Q: What chemical problem does this site on the DNA polymerase III epsilon subunit, from the Terrabacteria group, pose for a nanobody?

A: It mixes charged and greasy surface. A helix carries acidic side chains next to alanines and leucine, with arginines on nearby loops, so a binder has to accommodate both charges while covering nonpolar patches. All structures and binding effects here come from prediction, not laboratory measurement.

Q: These are the sequences, numbered straight along each chain rather than by an antibody scheme.

Target: MTLSAGIAPGRRGGTGVIEQQVDAAWWRAVSWAREVCADPTAVYLDTETTGLGGDAEVVDIALVSADGRVLLDTLVRPQGPIPAAASRIHGIVAEDVRWAPGWDEVHAELCALLHGRAVVVYNADYDRRIVSQCCQRHRLADVAARWHCAMRQYAVFRGEGAGRRGHRWHRLEHAAVSFGAAPGGHRALGDALSCRAVVLGMAAAEA

Starting nanobody: DVQLQASGGGSVQAGGSLRLSCVASQNINTFKAMGWYRQVPGSQRERVALIAGDRLFYAGSVEGRFTISRDNAKNSIYLQMNNLKPEDSAVYYCRALNGDSYWGQGTQVTVSS

In silico complex, binder last:
Amino acid sequence: MTLSAGIAPGRRGGTGVIEQQVDAAWWRAVSWAREVCADPTAVYLDTETTGLGGDAEVVDIALVSADGRVLLDTLVRPQGPIPAAASRIHGIVAEDVRWAPGWDEVHAELCALLHGRAVVVYNADYDRRIVSQCCQRHRLADVAARWHCAMRQYAVFRGEGAGRRGHRWHRLEHAAVSFGAAPGGHRALGDALSCRAVVLGMAAAEA
Amino acid sequence: DVQLQASGGGSVQAGGSLRLSCVASQNINTFKAMGWYRQVPGSQRERVALIAGDRLFYAGSVEGRFTISRDNAKNSIYLQMNNLKPEDSAVYYCRALNGDSYWGQGTQVTVSS
């Protein structure tokens, strides 16, 4: 599928140029972003983890408020090891987390910050699952939050088809750069800030 | 809107004690967590102690020496700091959490050898 629906005003075709289409789906993504930006209690979250599987644990977590203040930025000491493959991605090794708080302590602070709030994550299903796994591992209640996925919304905003799978997903660094923001780093705070920049960029978009 | 007033800092010799106080402008029962943090120049704020419901948490560096407590009738939390060491020298901040994060002004603690 090429991009479906209407063509954005001012589009000029050229070989290899990505075309932005302003259609109903694009307006849904923009409207979502504007609603998030209008909610002063919304927060942006990112994590770094020991892996992708069912035993993965959080090793870094950050929260950024709607107006860009850092609410939480902490390393987390996992119960299990940090595999070299994970460390190559985020740069966090066992020595870095040796004196970090455990999940039970971070959970108490996180629940105090997230209760009843919209939480925006770039690829929310992943982070939500790993947070839930940490809660289950420590026999703690799951965190109470309304999870939103900026990655899915940005995919809709870009409108690039992926066949029967809907819209093409885009990496956070590419999404952030598309709005002129710095790409994130390898740590949760940088990525939470990049996620916020993506949502702000979508909210500011005009046809 | 929420105001926190921290006090009780000062100078003391190593081995001494200090008690920090933080008074809130509203009923502290409305906060999900309250705590004490500290910061030395050039470093990020470090959590020292946290009360969340009936659970208490301490940084490893202060466990056994510091005690956080709460007095709901006075809308206050306290940090009793015993056996102080020069490395405890910092600006100490109280914090309250209830969806948002509120900070008190800092109070300086200086421990001389």
């Amino acid at each position: 599928m090429t991009l479906s629906a209407g063509i954005a005003p001012g589009r000029r075709g050229g070989t290899g140029v990505i075309e932005q289409q302003v259609d109903a789906a694009w307006w849904r993504a923009v409207s979502w972003a504007r609603e998030v930006c209008a909610d002063p209690t919304a927060v942006y979250l990112d994590t770094e983890t020991t892996g992708l599987g069912g035993d993965a644990e959080v090793v870094d977590i950050a929260l950024v408020s709607a107006d860009g203040r850092v609410l939480l930025d902490t390393l987390v000491r996992p119960q299990g090891p940090i595999p070299a493959a994970a460390s190559r991605i985020h740069g966090i090794v066992a020595e870095d987390v040796r004196w970090a708080p455990g999940w039970d302590e971070v959970h108490a602070e996180l629940c105090a910050l997230l209760h009843g709030r919209a939480v925006v994550v770039y690829n929310a299903d992943y982070d939500r699952r790993i947070v839930s796994q940490c809660c289950q591992r420590h026999r703690l209640a799951d965190v109470a939050a309304r999870w939103h996925c900026a990655m899915r919304q940005y995919a809709v905003f870009r409108g690039e088809g992926a066949g029967r799978r809907g819209h093409r997903w885009h990496r956070l660094e590419h999404a952030a750069v598309s709005f002129g923001a710095a790409p994130g780093g390898h740590r949760a705070l940088g990525d939470a800030l990049s996620c916020r920049a993506v949502v702000l960029g979508m909210a500011a978009a005009e046809a | 809107d929420v105001q926190l007033q921290a006090s009780g800092g000062g100078s003391v010799q190593a081995g001494g004690s200090l008690r920090l106080s933080c008074v809130a402008s509203q009923n502290i029962n409305t906060f999900k967590a309250m705590g004490w943090y500290r910061q030395v120049p050039g470093s990020q704020r470090e959590r020292v102690a946290l009360i969340a419901g009936d659970r208490l948490f301490y940084a490893g560096s202060v466990e056994g020496r510091f005690t956080i407590s709460r007095d709901n009738a006075k809308n206050s939390i306290y940090l009793q700091m015993n056996n102080l060491k020069p490395e405890d020298s910092a600006v100490y901040y109280c914090r309250a959490l209830n969806g948002d994060s509120y900070w008190g002004q800092g109070t300086q603690v200086t421990v001389s050898s």

The first design combines R55I and G99L. The binder's Arg55, in CDR2, grazes target Asp104, His107 and Leu140. Its Gly99, in CDR3, hydrogen-bonds through its backbone to the target's Ala112 backbone and Arg117. Does the pair improve binding, or is it a liability?

A: It is a large predicted liability, with no reliable placement on the target. Leucine may crowd the close backbone approach that glycine allows, but either substitution could be responsible.

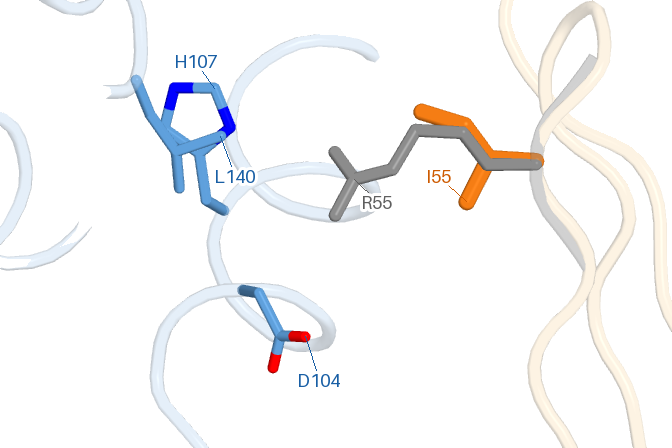
R55I overlaid on the earlier pose near target Asp104, His107 and Leu140, with the old side chain gray, the new one orange and target residues blue. Dashes in these pictures mark polar contacts in a single prediction; the discussion ignores those that don't recur across predictions.

Q: The binder's Leu97, in CDR3, rests against target Ala112 and Leu113. After L97I, how well does it bind?

A: Probably about as well as before. Isoleucine covers the same nonpolar residues, which suits an equally sized hydrocarbon side chain. The start remains the running best.

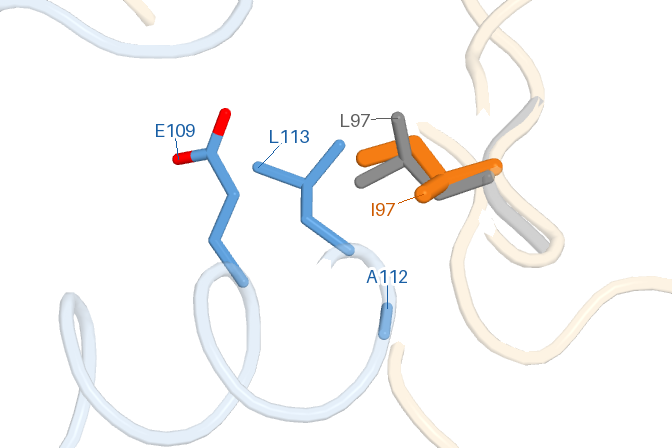
L97I beside target Glu109, Ala112 and Leu113.

Q: The binder's Arg95, in CDR3, forms a salt bridge with target Glu109 and hydrogen-bonds to the target's Leu71 backbone. Does R95S leave binding increased, decreased or unchanged?

A: Sharply decreased in the prediction, which finds no convincing complex. Serine is uncharged and much shorter, so it presumably cannot replace the arginine's link between helix and strand.

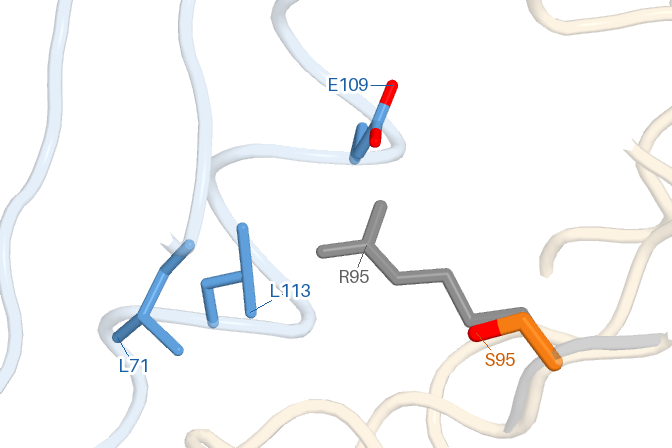
R95S overlaid on the earlier pose near target Leu71, Glu109 and Leu113.

Q: The binder's Ser101, in CDR3, only brushes target Arg69, Leu71 and Leu113. Does S101E make a weaker binder?

A: No, a stronger one is predicted, and it becomes the running best. Glu101 forms a salt bridge with target Arg69 and lies against Leu71, while the binder's Asp100 gives up its own bridge to Arg69. Since the charge pair merely changes hands, the added packing may explain the gain.

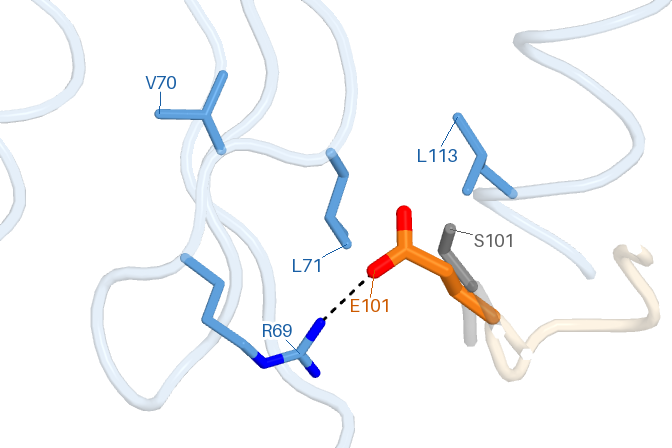
S101E beside target Arg69, Val70, Leu71 and Leu113.

Q: Next come R55V and F57K, both in CDR2. The binder's Arg55 lightly touches target Asp104 and Leu140, and its Phe57 lies across Asp104, Glu105 and Ala108. Improvement or liability?

A: A severe liability, as modelled, with no dependable binding position. Lysine might seem suited to this acidic patch, but it lacks the ring's flat packing surface, and valine removes a positive charge nearby. Their effects cannot be separated.

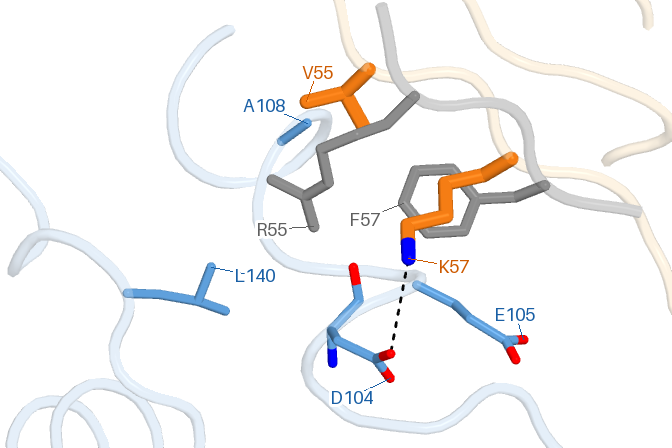
F57K and R55V near target Asp104, Glu105, Ala108 and Leu140.

Q: Take I28L, K32L and N98K together. In the binder's CDR1, Ile28 has no lasting target contact and Lys32 leans on target Ala112 and His115, which Asn98 in CDR3 just grazes. How well does this design bind?

A: Probably about as well as the running best, which stays. Leu28 still makes no steady contact, Leu32 covers what lysine covered, and Lys98 only skims target Ala112. The binder's Asp100 regains its bridge to Arg69 without a net benefit. Lysine's charge at position 32 appears dispensable.

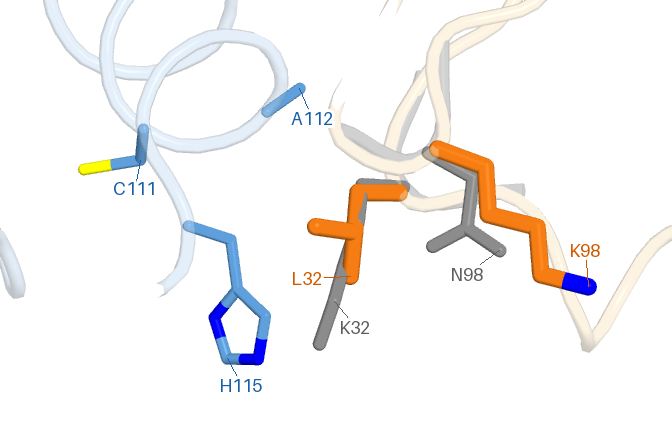
K32L and N98K near target Cys111, Ala112 and His115.

Q: L97Y and G99F put aromatic rings into CDR3, where Leu97 covers target Ala112 and Leu113 and Gly99 bonds to Ala112 and Arg117. Is binding increased, decreased or unchanged?

A: Greatly decreased, by prediction, and no credible complex forms. One or both rings may be too bulky for a loop lying so close to the helix.

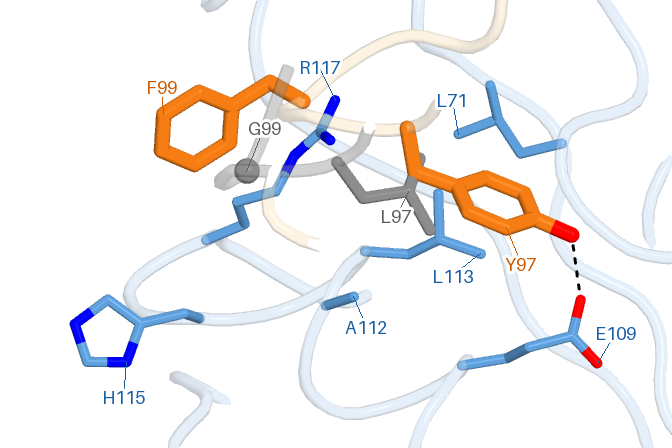
G99F and L97Y near target Glu109, Ala112, Leu113 and Arg117.

Q: Now L97I comes alone on the Glu101 design, again replacing the leucine against target Ala112 and Leu113. Does it weaken the binder?

A: Yes, it is predicted to be far weaker, with no trustworthy placement, although the same substitution is neutral in the starting design. The contacts do not explain the difference, which could reflect the surrounding sequence or an unstable prediction.

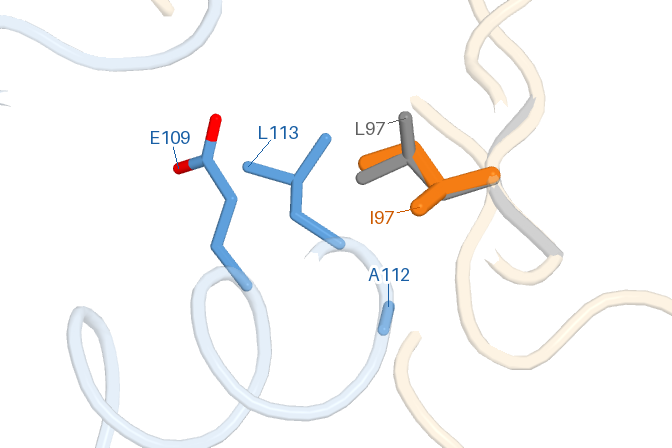
L97I overlaid on the earlier pose near target Glu109, Ala112 and Leu113.

Q: What about F57H with E101R? The binder's Phe57 covers target Asp104, Glu105 and Ala108, while its Glu101 pairs with Arg69 and touches Leu71. Do they help or hurt?

A: They hurt badly in the prediction, leaving the binder without a settled position. Arg101 would bring a positive charge toward target Arg69, and histidine is smaller and more polar than phenylalanine. Either could account for the loss.

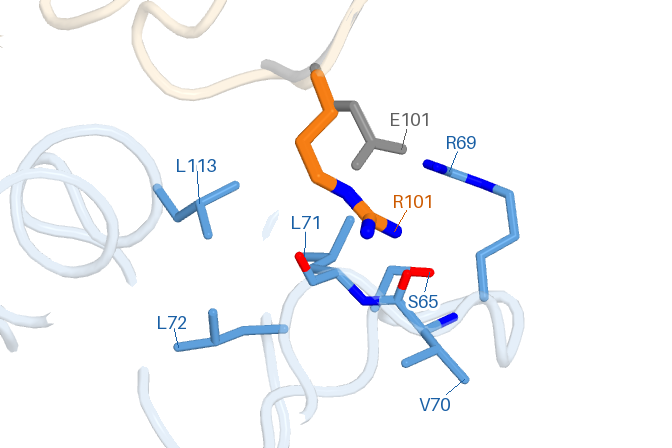
E101R overlaid on the earlier pose near target Arg69, Leu71 and Leu113.

Q: Another design joins K32Q to L97I. The binder's Lys32 sits against target Ala112 and His115, and its Leu97 against Ala112 and Leu113. How well does it bind?

A: Probably better than before, and both substitutions enter the running best. Gln32 still contacts target Ala112 and now hydrogen-bonds to His115, while Ile97 keeps leucine's contacts. Since L97I alone does poorly in this background, glutamine looks responsible, though the erratic results for isoleucine call for caution.

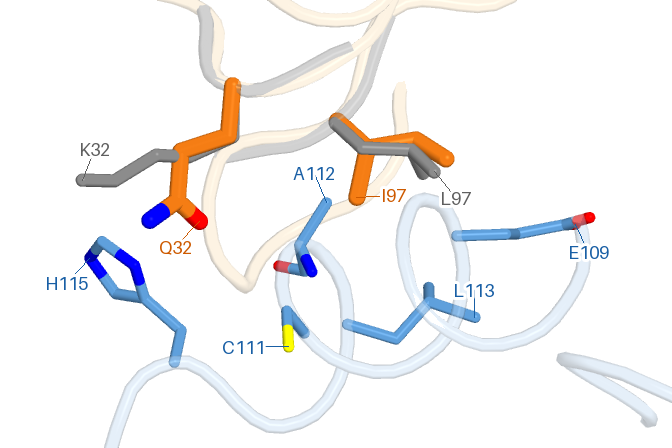
L97I and K32Q near target Ala112, Leu113 and His115.

Q: Then come Q32G, L56P and I97L. The binder's Gln32 touches target Ala112 and bonds to His115, its Leu56 in CDR2 has no consistent contact, and its Ile97 covers Ala112 and Leu113. Increased, decreased or unchanged binding?

A: Increased, as predicted, so this is the new running best. The restored Leu97 reaches target Glu109 as well as Ala112 and Leu113, Gly32 hardly meets Ala112, and Pro56 makes no steady contact. The binder's Asp100 trades target Arg117 for Arg69, its Glu101 loses the Arg69 bridge, and its Phe57 leaves Ala108.

These contacts do not readily explain the gain. Glycine and proline may alter loop shape, but no substitution can be credited alone. The glutamine's hydrogen bond is evidently not essential.

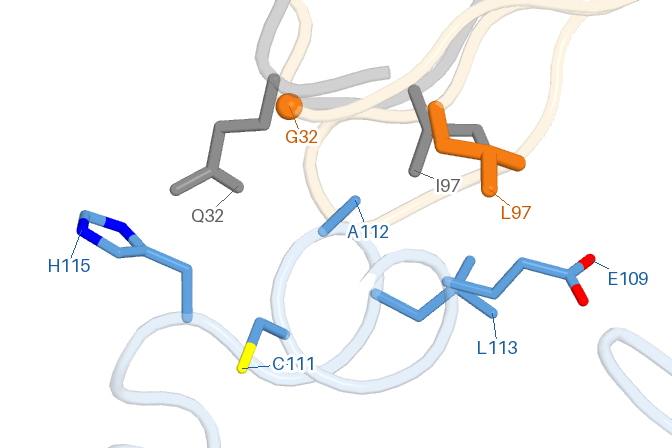
I97L and Q32G near target Glu109, Ala112, Leu113 and His115.

Q: Consider F57N, N98V and G99Y. The binder's Phe57 rests on target Asp104 and Glu105, its Asn98 skims Ala112, and its Gly99 bonds to Ala112 and Arg117. Is this a weaker binder?

A: Yes, much weaker in the prediction, with no clear docking position. Losing the ring at 57 and adding bulk at 99 are both plausible causes, and valine's part is unknown.

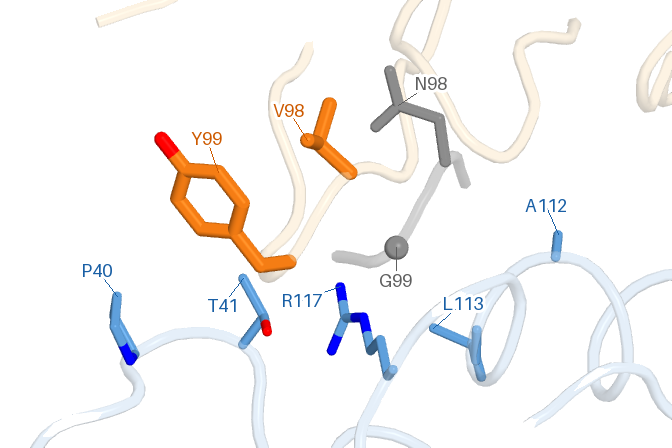
G99Y and N98V near target Ala112, Leu113 and Arg117.

Q: G32D and E101D place aspartates where the binder's Gly32 grazes target Ala112 and its Glu101 lies against Leu71. Are they an improvement or a liability?

A: A major predicted liability, and the complex cannot be placed reliably. Asp32 adds a charge beside a nonpolar spot, and Asp101 holds its charge closer to the backbone than glutamate does. Either might fit poorly.

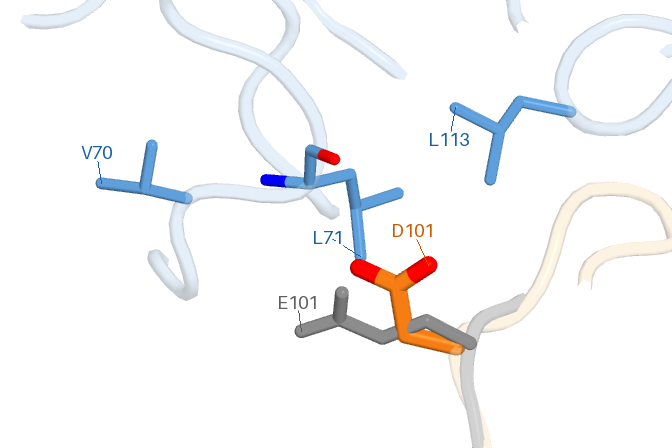
E101D overlaid on the earlier pose near target Val70, Leu71 and Leu113.

Q: With A52S and E101N, the binder changes Ala52 in CDR2, which brushes target Ala108, and Glu101, which rests on Leu71. How well does it bind?

A: Probably better, and both are carried into the running best. Ser52 still only brushes target Ala108, but Asn101 hydrogen-bonds to the Leu71 backbone. The binder's Arg95 loses its bond to that backbone, and its framework Tyr37 loses one to target Glu109. An amide can donate a hydrogen bond where a carboxylate cannot, which may suit this strand, though serine could also contribute.

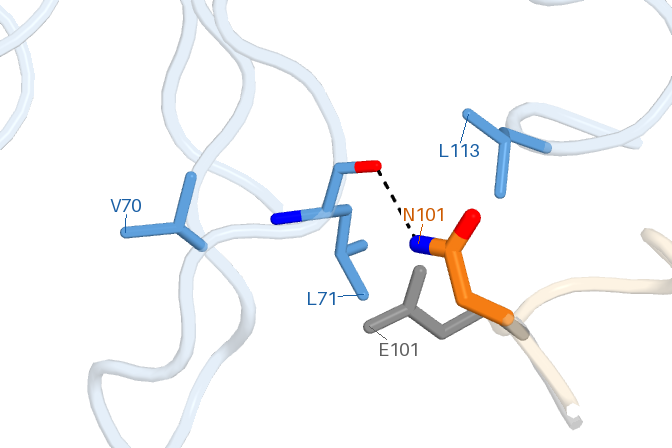
E101N beside target Val70, Leu71 and Leu113.

Q: Now F57I, R95H and G99S. The binder's Phe57 covers target Asp104 and Glu105, its Arg95 pairs with Glu109, and its Gly99 bonds to Ala112 and Arg117. How would you classify the effect on binding?

A: As a steep predicted decrease, without a believable complex. Histidine is shorter than arginine and mostly neutral, so the salt bridge is probably lost. With the ring and the glycine also gone, this says little about serine alone.

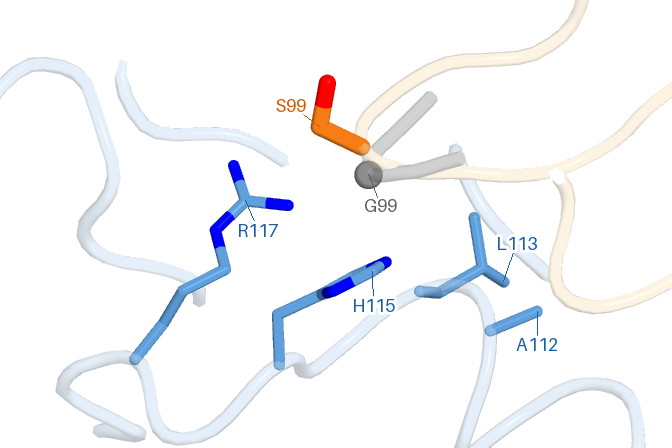
G99S overlaid on the earlier pose near target Ala112, His115 and Arg117.

Q: Does F57N by itself, replacing the binder's ring against target Asp104 and Glu105, make a weaker binder?

A: Yes, far weaker by prediction, and no position on the target is well supported. A small amide offers hydrogen bonds but little surface, which suggests that this spot needs broad packing despite its charges. That also fits the losses in designs with lysine, histidine or isoleucine here.

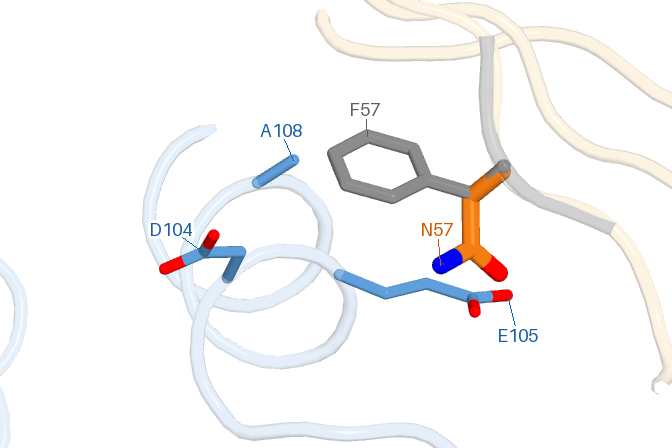
F57N overlaid on the earlier pose near target Asp104, Glu105 and Ala108.

Q: In the design with A33S and L50F, the binder's Ala33 in CDR1 lightly touches target Ala112, and its Leu50 in CDR2 presses against Glu109. Do these improve binding?

A: No, they are a heavy predicted liability, giving no secure placement. Phenylalanine may crowd the helix near Glu109, or serine's hydroxyl may sit badly beside Ala112.

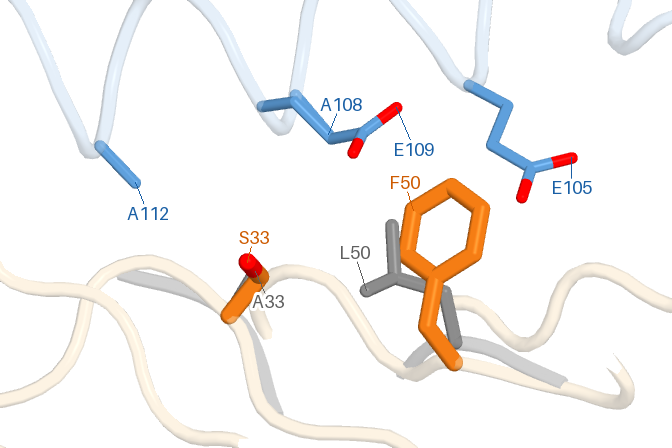
L50F and A33S near target Glu105, Ala108, Glu109 and Ala112.

Q: The binder's Leu97 lies on target Glu109 and Ala112, and its Asp100 forms a salt bridge with Arg69. After L97Q and D100N, how well does it bind?

A: Probably much less well, as no convincing complex emerges. Glutamine makes a greasy contact polar and asparagine removes the charge facing Arg69, so either could be costly.

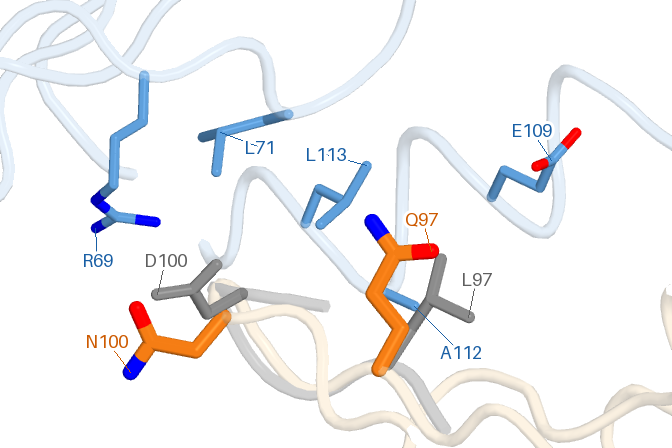
L97Q and D100N overlaid on the earlier pose near target Arg69, Glu109 and Ala112.

Q: Which design is best overall?

A: The one carrying K32G, A52S, L56P and S101N relative to the start. It is predicted to bind far better than the starting nanobody, with a confidently modelled interface.

Its sequence: DVQLQASGGGSVQAGGSLRLSCVASQNINTFGAMGWYRQVPGSQRERVALISGDRPFYAGSVEGRFTISRDNAKNSIYLQMNNLKPEDSAVYYCRALNGDNYWGQGTQVTVSS

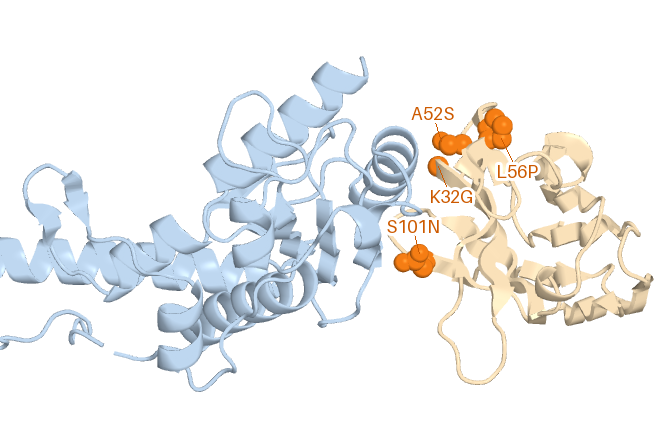
The whole final complex, with the target pale blue, the binder pale orange and side chains that differ from the start as orange spheres.

Q: What does this target want from a binder?

A: The predictions favor positive charges along the acidic helix: the binder's Arg95 pairs with target Glu109, framework Arg47 with Glu105, and Arg55 with Asp104. Among them they favor nonpolar packing, with the binder's Phe57 over target Asp104 and Glu105, Leu50 on Glu109, and Leu97 on Glu109 and Ala112. Single substitutions support Arg95 and Phe57 most directly, while Arg47 is never varied.

Further along CDR3, they favor Gly99 with its backbone bonded to target Ala112 and Arg117, flanked by Asn98 bonding to target His115 and an acidic Asp100 facing Arg69. Binder position 101 does well with a side chain that engages target Leu71, by packing as glutamate or hydrogen bonding as asparagine. Position 32 tolerates several kinds of residue.

The clearest things to avoid are shortening the binder's Arg95 and losing its ring at 57. On evidence from combined substitutions only, the predictions also disfavor any side chain at 99, rings at 50 or 97, a polar residue at 97, removing the charge at 55 or 100, aspartate at 32, and arginine or aspartate at 101.